Q: What surface of the target does this nanobody cover? The target is the Acinetobacter quinol monooxygenase YgiN: MSLVNILATIKFPEHKKDQAKQKLTDILQPSRDEAGNISYVLFEYKTQPNCFVFQEVWESEHAFEIHQKTAHFLSLLDYLKAHAESVDIQQLHSIDTE

The starting nanobody is: EVQLQESGGGLVQAGGSLRLSCAASGSRVIIYEMGWYRQAPGKQREVVAVIEIDDSTNYVDSVKGRFTISRDNAKNTVYLQMNSLKPEDTAVYYCNVEYIGTGLKEEWGKGTLVTVSS

Computed backbone of the complex, before any changes:
């Protein structure tokens, strides 16, 4: 079973950054409470605090699929569609060493 | 990013059935909505059925009880089962997906013709 690594980079208009930060922060605990979540961390850029990064680790593809159907994810998705300047969500390969 | 491959259209007698398929391929992305639209000659494109990432569905009234939208996440494929077909269902049917990858994006299929003869 392979871990799922997600990197999401989200930029908002400068005037929306405080509301955006609150909205993004609100997803953290509900996501960490999901059975398949290993890690769920939010960052803001040091010099560009209207830009945010999620780093996520899920125990499986199935766990990540469940996450995408939750009320907290769907609420965030609606917010991103209405307010974000850019959204980049990437699923990453783990580069394994033996 | 996403490429769509539609299949399943054709000619069928009224009262008959067809199953449309649309396979999404390309880079892995988050597909949050898939759907079917149709355009009859001389008319505007209209929604037929949509399925959301949470598996909730919505249908135009004229197809409720006759058409069923479903999907297979393992194959990134959306289906439209069309039963009790009527001549009024004659149209080009288009697959549509909305997704997140590098940005928020939408992709349309090229369409598949469904002709229902009386």
């Amino acid at each position: 079973m392979s871990l799922v690594n997600i990197l999401a980079t989200i930029k908002f208009p400068e005037h929306k950054k405080d509301q955006a930060k609150q909205k993004l922060t609100d997803i953290l605990q509900p996501s960490r409470d999901e059975a398949g979540n290993i890690s769920y961390v939010l960052f803001e850029y040091k010099t560009q605090p209207n830009c945010f990064v999620f780093q996520e680790v899920w125990e499986s593809e199935h766990a990540f699929e469940i996450h995408q159907k939750t009320a907290h994810f769907l609420s965030l998705l609606d917010y991103l569609k209405a307010h974000a300047e850019s959204v980049d969500i990437q699923q990453l390969h783990s580069i394994d060493t033996e | 990013e996403v490429q769509l491959q539609e299949s399943g259209g054709g000619l069928v007698q009224a009262g008959g059935s067809l199953r449309l398929s649309c396979a999404a391929s390309g880079s892995r992305v988050i597909i949050y909505e898939m759907g079917w639209y149709r355009q009859a000659p001389g008319k505007q494109r209209e929604v037929v059925a949509v399925i959301e990432i949470d598996d909730s569905t919505n249908y135009v009234d004229s197809v409720k009880g006759r058409f069923t939208i479903s999907r297979d996440n393992a194959k990134n494929t959306v289906y439209l089962q069309m039963n009790s077909l009527k001549p009024e269902d004659t149209a080009v049917y288009y697959c549509n997906v909305e997704y997140i990858g590098t940005g928020l994006k939408e992709e349309w299929g090229k369409g598949t013709l469904v002709t229902v003869s009386s």

A: It covers a patch where helices lie beside a strand. On the helices, binder Y32 rests against target L77 and K81, and binder D55 forms a salt bridge with target K69. Along the strand, the binder's CDR3 loop makes backbone hydrogen bonds with target V87 and I89. Numbering is sequential along each chain, with no antibody scheme. All structures and outcomes here come from computed predictions, not from measurements.

Q: Call the best design so far the template. What happens in the first step, with binder mutations Y32→T and G103→R?

A: The pair is predicted to bind worse. Y32 in CDR1 lies against target L77 and K81, while G103 in CDR3 bonds to the backbone of target V87. Threonine may be too short to replace the ring, and arginine may crowd the strand, but the variant has no reliable pose to check.

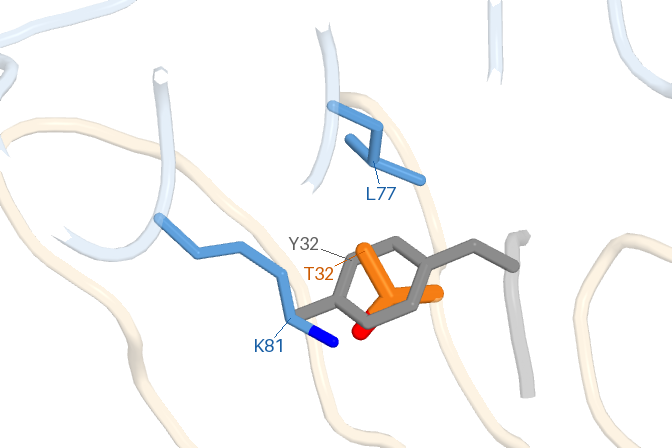
Y32→T is shown with the old side chain in gray, the new one in orange, and target L77 and K81 in blue. Here and below, any dashes link polar atoms that lie close in one sampled model; the discussion ignores those that don't recur across predictions.

Q: What about I53→K and D54→G in CDR2?

A: Together they are expected to hurt. In the template, I53 touches target Q68 and D54 touches target L74. The variant cannot be placed confidently, so lost packing, or repulsion between the new lysine and target K69, is only a guess.

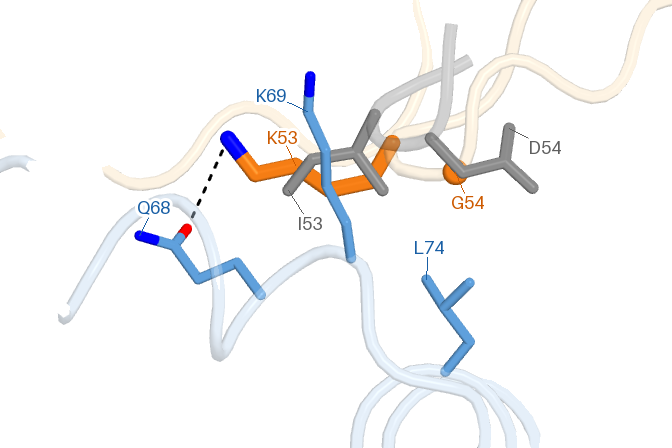
I53→K and D54→G appear with target Q68, K69 and L74.

Q: And D54→M with I100→F?

A: This ranks worse. It alters the contact of binder D54 with target L74 and that of I100, in CDR3, with target I89. Both replacements are hydrophobic, like those target residues, but no trustworthy pose emerges to explain the loss.

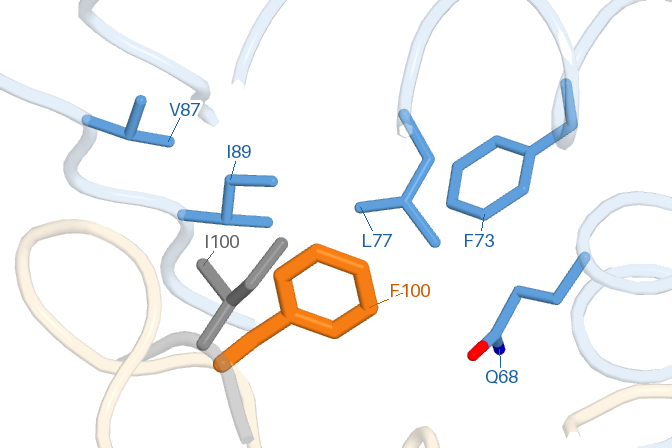
I100→F is laid onto the earlier design's pose, among target Q68, F73, L77, V87 and I89.

Q: How do T102→I and G103→S fare in CDR3?

A: They are predicted to be harmful. Binder T102 only grazes target V87, D88 and Q90, while G103 pairs with the V87 backbone. Glycine allows backbone shapes that other residues resist, which might matter here, though the variant's placement is uncertain.

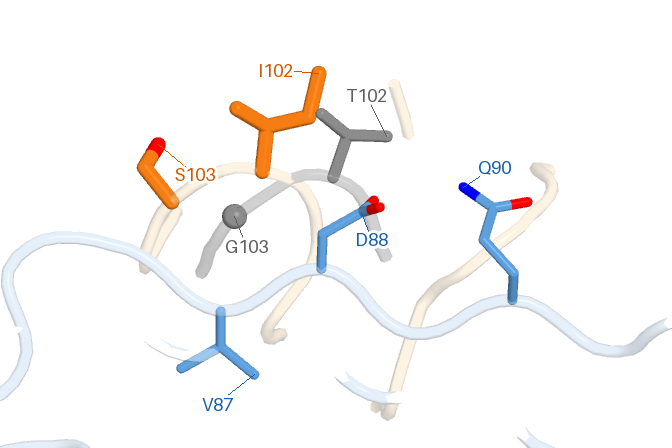
T102→I and G103→S are drawn beside target V87, D88 and Q90.

Q: What do I100→T and G101→F do?

A: The variant is predicted to bind worse, so the starting design remains the template. Both binder residues meet target I89, I100 by packing and G101 through a backbone hydrogen bond. Threonine offers less hydrophobic surface and phenylalanine could obstruct the pairing, but there is no dependable pose to confirm either idea.

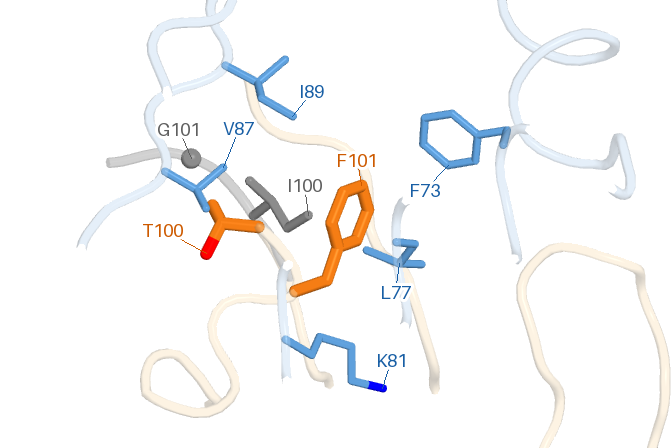
G101→F and I100→T are overlaid on the earlier design's pose, with target F73, L77, K81, V87 and I89.

Q: What comes of R28→K with T102→S?

A: This step ranks far better and becomes the template. Binder S102 hydrogen-bonds to target D88 and Q90, which threonine only brushes, and binder L104 now settles against target V87. In CDR1, R28 skims target Q91, whereas K28 has no lasting contact. CDR3 may sit better along the strand, although the two mutations' effects cannot be separated.

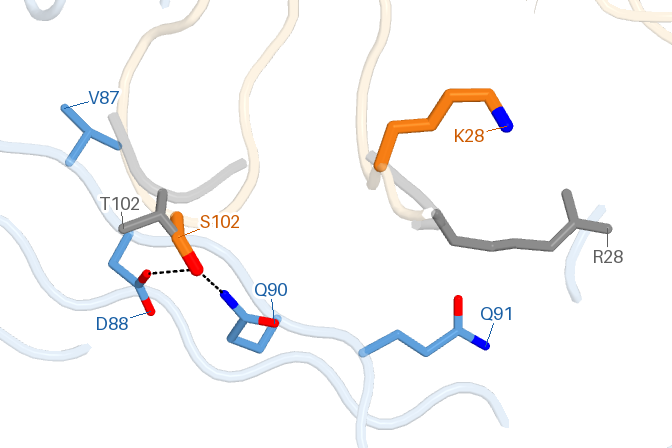
T102→S and R28→K are shown with target V87, D88, Q90 and Q91.

Q: And N58→K with L104→F?

A: They are expected to help, and both are carried forward. Binder position 58, in CDR2, makes no stable contact before or after. At 104, leucine meets target V87, while phenylalanine also reaches target L80 and K81. The larger ring plausibly bridges strand and helix, though this step does not isolate it.

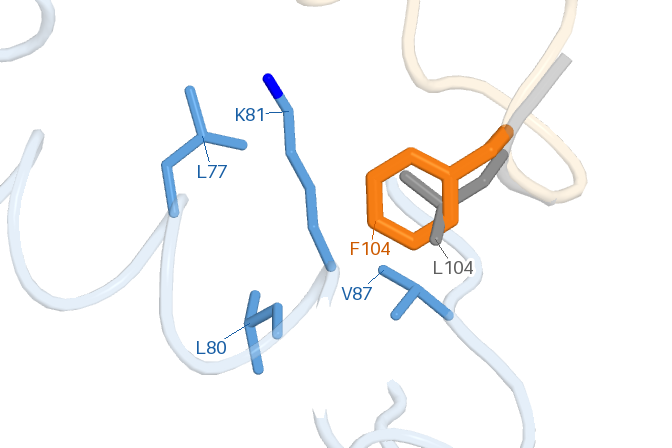
L104→F appears among target L77, L80, K81 and V87.

Q: How about Y32→W and G101→N?

A: That combination ranks worse. Binder W32 covers target L77 and K81, as tyrosine does. N101 keeps the backbone bond to target I89 and adds a hydrogen bond to target Q90. These contacts do not explain the drop; loop strain from replacing glycine is one possibility.

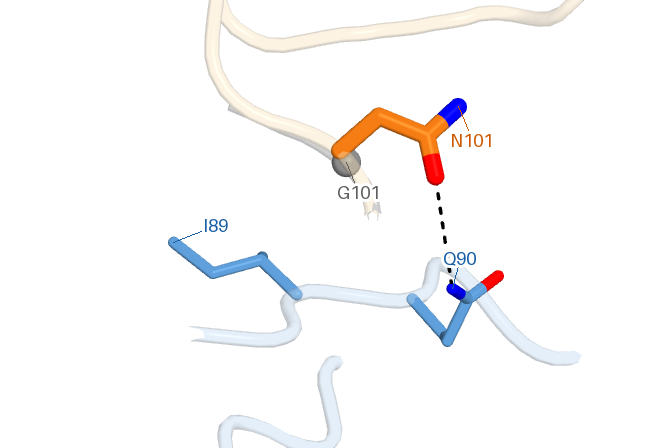
G101→N is drawn next to target I89 and Q90.

Q: What follows from K28→P and S102→R?

A: The design is predicted to bind better, and it is the new template. Binder P28, like lysine, has no persistent target contact. R102 gives up serine's hydrogen bonds to target D88 and Q90 and only skims those residues and V87. The bonds therefore seem dispensable, and the contacts leave the gain unexplained. Proline might help by stiffening CDR1.

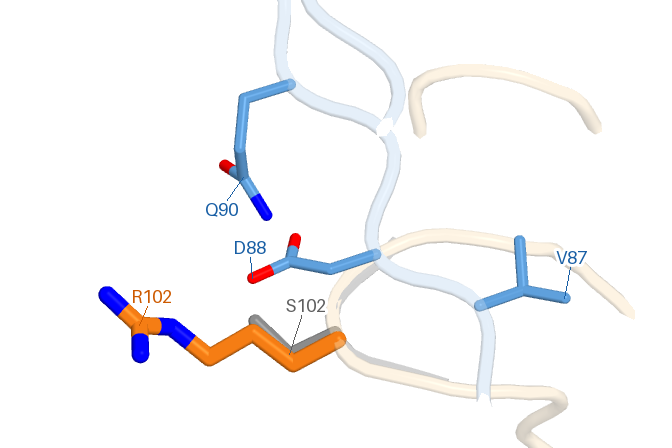
S102→R is shown beside target V87, D88 and Q90.

Q: What about D54→L with G101→S?

A: These are expected to hurt. Binder D54 by now only grazes target L74, whereas leucine rests against both L74 and K69. S101 retains the backbone bond to target I89, and binder I100 and F104 each gain contact with target L77. Losing the glycine, or a negative charge near target K69, may outweigh the added packing.

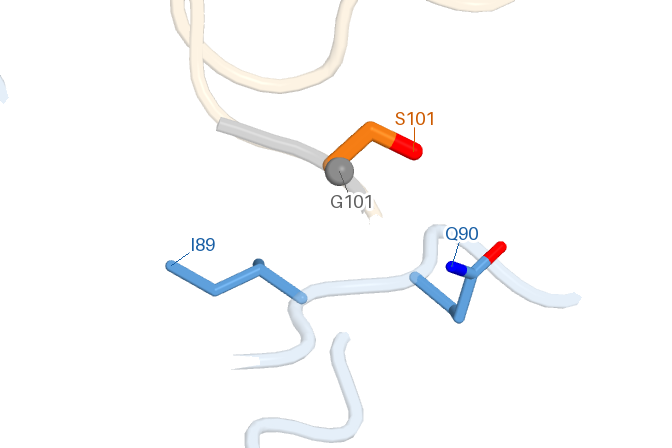
G101→S appears with target I89 and Q90.

Q: And I100→M with F104→D?

A: This step ranks far worse. Binder D104 loses the ring's contacts with target L80, K81 and V87, while M100 leaves target I89 for those residues and L77. Binder R102 gains a backbone bond to target V87, but CDR1 loosens: V29 loses target I89 and Q90, and I30 loses target F64. A short, charged side chain probably suits the largely hydrophobic patch poorly, though methionine may contribute to the rearrangement.

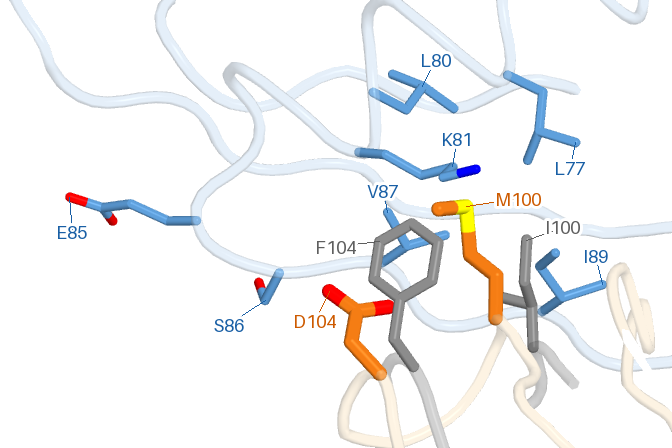
I100→M and F104→D are drawn with target L77, L80, K81, E85, S86, V87 and I89.

Q: How do I53→L and I100→L compare with the template?

A: They are predicted to be harmless, ranking about the same, and are not adopted. Binder L53 keeps target Q68 and adds F73 and L74; L100 keeps target I89 and adds V87. Binder F104 gains target L77, while binder I30 loses target I89. Similar hydrophobic side chains seem tolerated at both positions, without the extra contacts bringing an advantage.

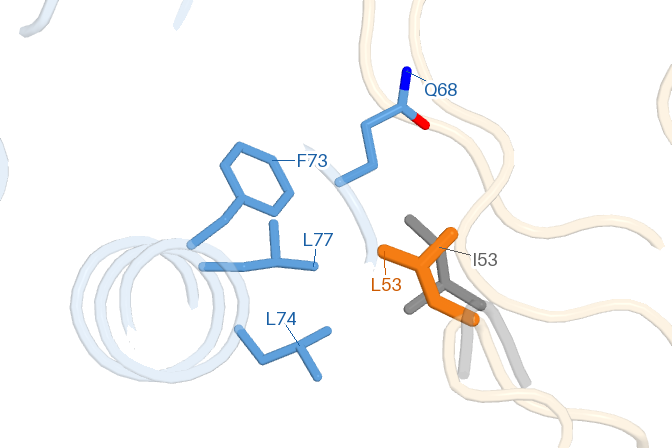
I53→L is shown among target Q68, F73, L74 and L77.

Q: What happens with V29→W and F104→L?

A: The variant is predicted to bind far worse. Binder V29 sits against target I89 and Q90, which tryptophan hardly touches. L104 holds target L80 and V87 but loses K81. Binder I30 also loses target I89, and framework N73 no longer packs against target E65. Tryptophan may be too bulky and leucine too small, with their shares of the loss unknown.

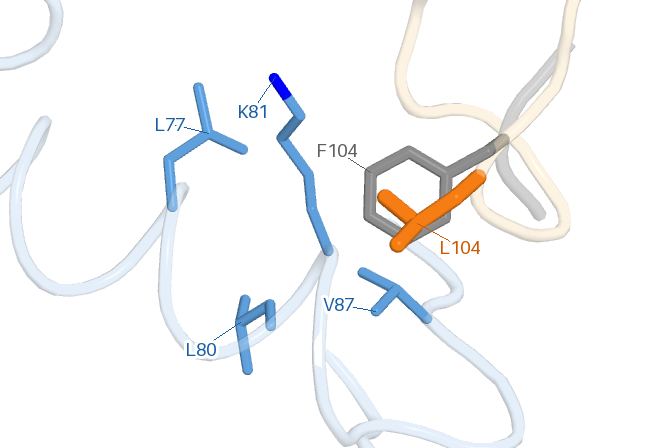
F104→L appears beside target L77, L80, K81 and V87.

Q: And D55→Y with G101→T?

A: The pair is predicted to be harmful. Binder Y55 lies against target K69 but cannot form aspartate's salt bridge. T101 keeps the backbone bond to target I89 and adds a hydrogen bond to target Q90, while binder I30 loses its contact with I89. The cost could lie in the missing charge, the replaced glycine, or both.

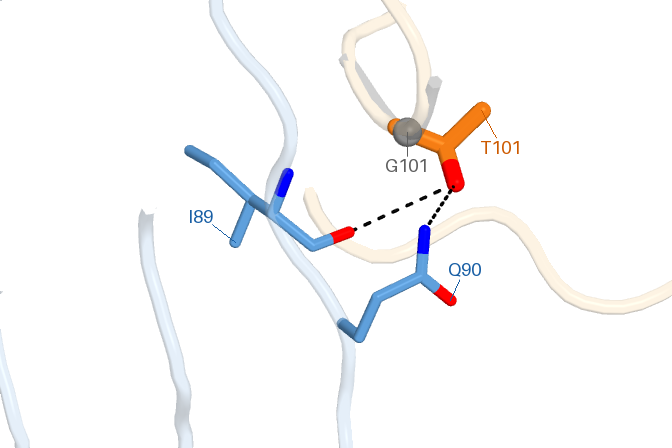
G101→T is drawn with target I89 and Q90.

Q: What do I30→V and I53→Y bring?

A: They rank worse. Binder I30 spans target F64, Q68, F73 and I89, whereas the shorter valine reaches only Q68 and F73. Binder Y53 keeps target Q68 and adds K69 and L74. Isoleucine's reach from helix to strand may matter, but tyrosine could carry its own penalty.

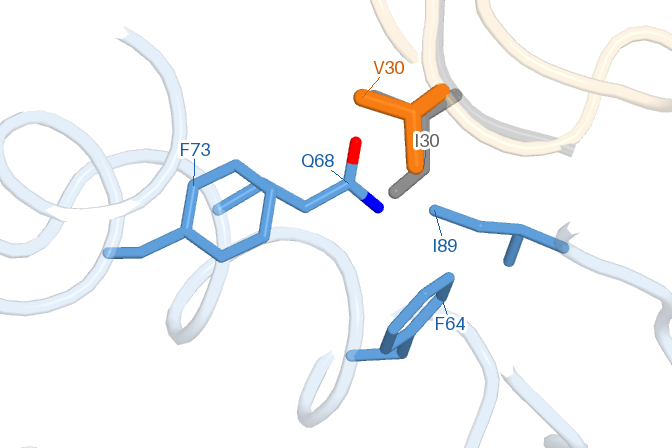
I30→V is shown among target F64, Q68, F73 and I89.

Q: How about V29→I with F104→S?

A: These are expected to hurt greatly. In the template, V29 contacts target I89 and Q90, and F104 covers target L80, K81 and V87. The variant has no convincing pose. Small, polar serine is unlikely to replace the ring's packing, though extra bulk at 29 may also count.

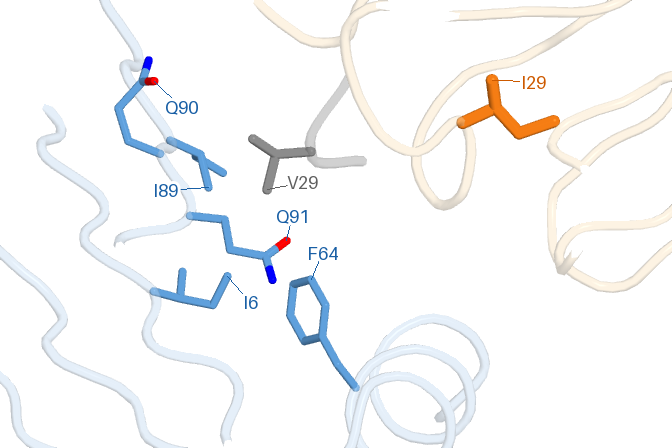
V29→I is laid onto the earlier design's pose, near target I6, F64, I89, Q90 and Q91.

Q: Which design ranks best overall?

A: The one carrying R28→P, N58→K, T102→R and L104→F relative to the start. It is predicted to bind far better than the starting nanobody, with moderate confidence in the modelled interface.

Its sequence is: EVQLQESGGGLVQAGGSLRLSCAASGSPVIIYEMGWYRQAPGKQREVVAVIEIDDSTKYVDSVKGRFTISRDNAKNTVYLQMNSLKPEDTAVYYCNVEYIGRGFKEEWGKGTLVTVSS

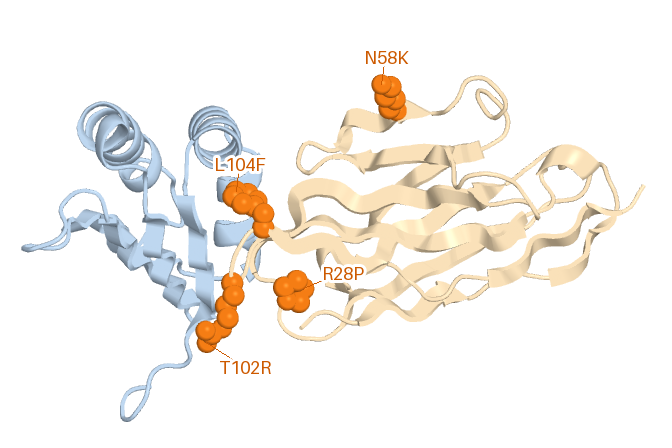
The whole final complex shows the target in pale blue and the binder in pale orange, with side chains that differ from the start as orange spheres.

Q: What does this target want from a binder?

A: The predictions favor backbone pairing along the target strand, flanked by hydrophobic packing. Binder G101 and G103 pair with target I89 and V87, and aromatic F104 links V87 to target L80 and K81. Binder V29, I30 and an aliphatic residue at 100 gather around target I89, with I30 also reaching target F64 and F73. On the helices, the favored design keeps Y32 against target L77 and K81, an aliphatic residue at 53 against target Q68, acidic D55 opposite target K69, and N73 hydrogen-bonded to target E65.

The predictions argue against replacing either glycine, and most strongly against giving up the ring at binder position 104, although every mutation comes with a partner, so these single-position lessons are inferences. Binder positions 28 and 102 appear open to change. Extra hydrogen bonds or packing contacts alone are a poor guide to better predicted binding.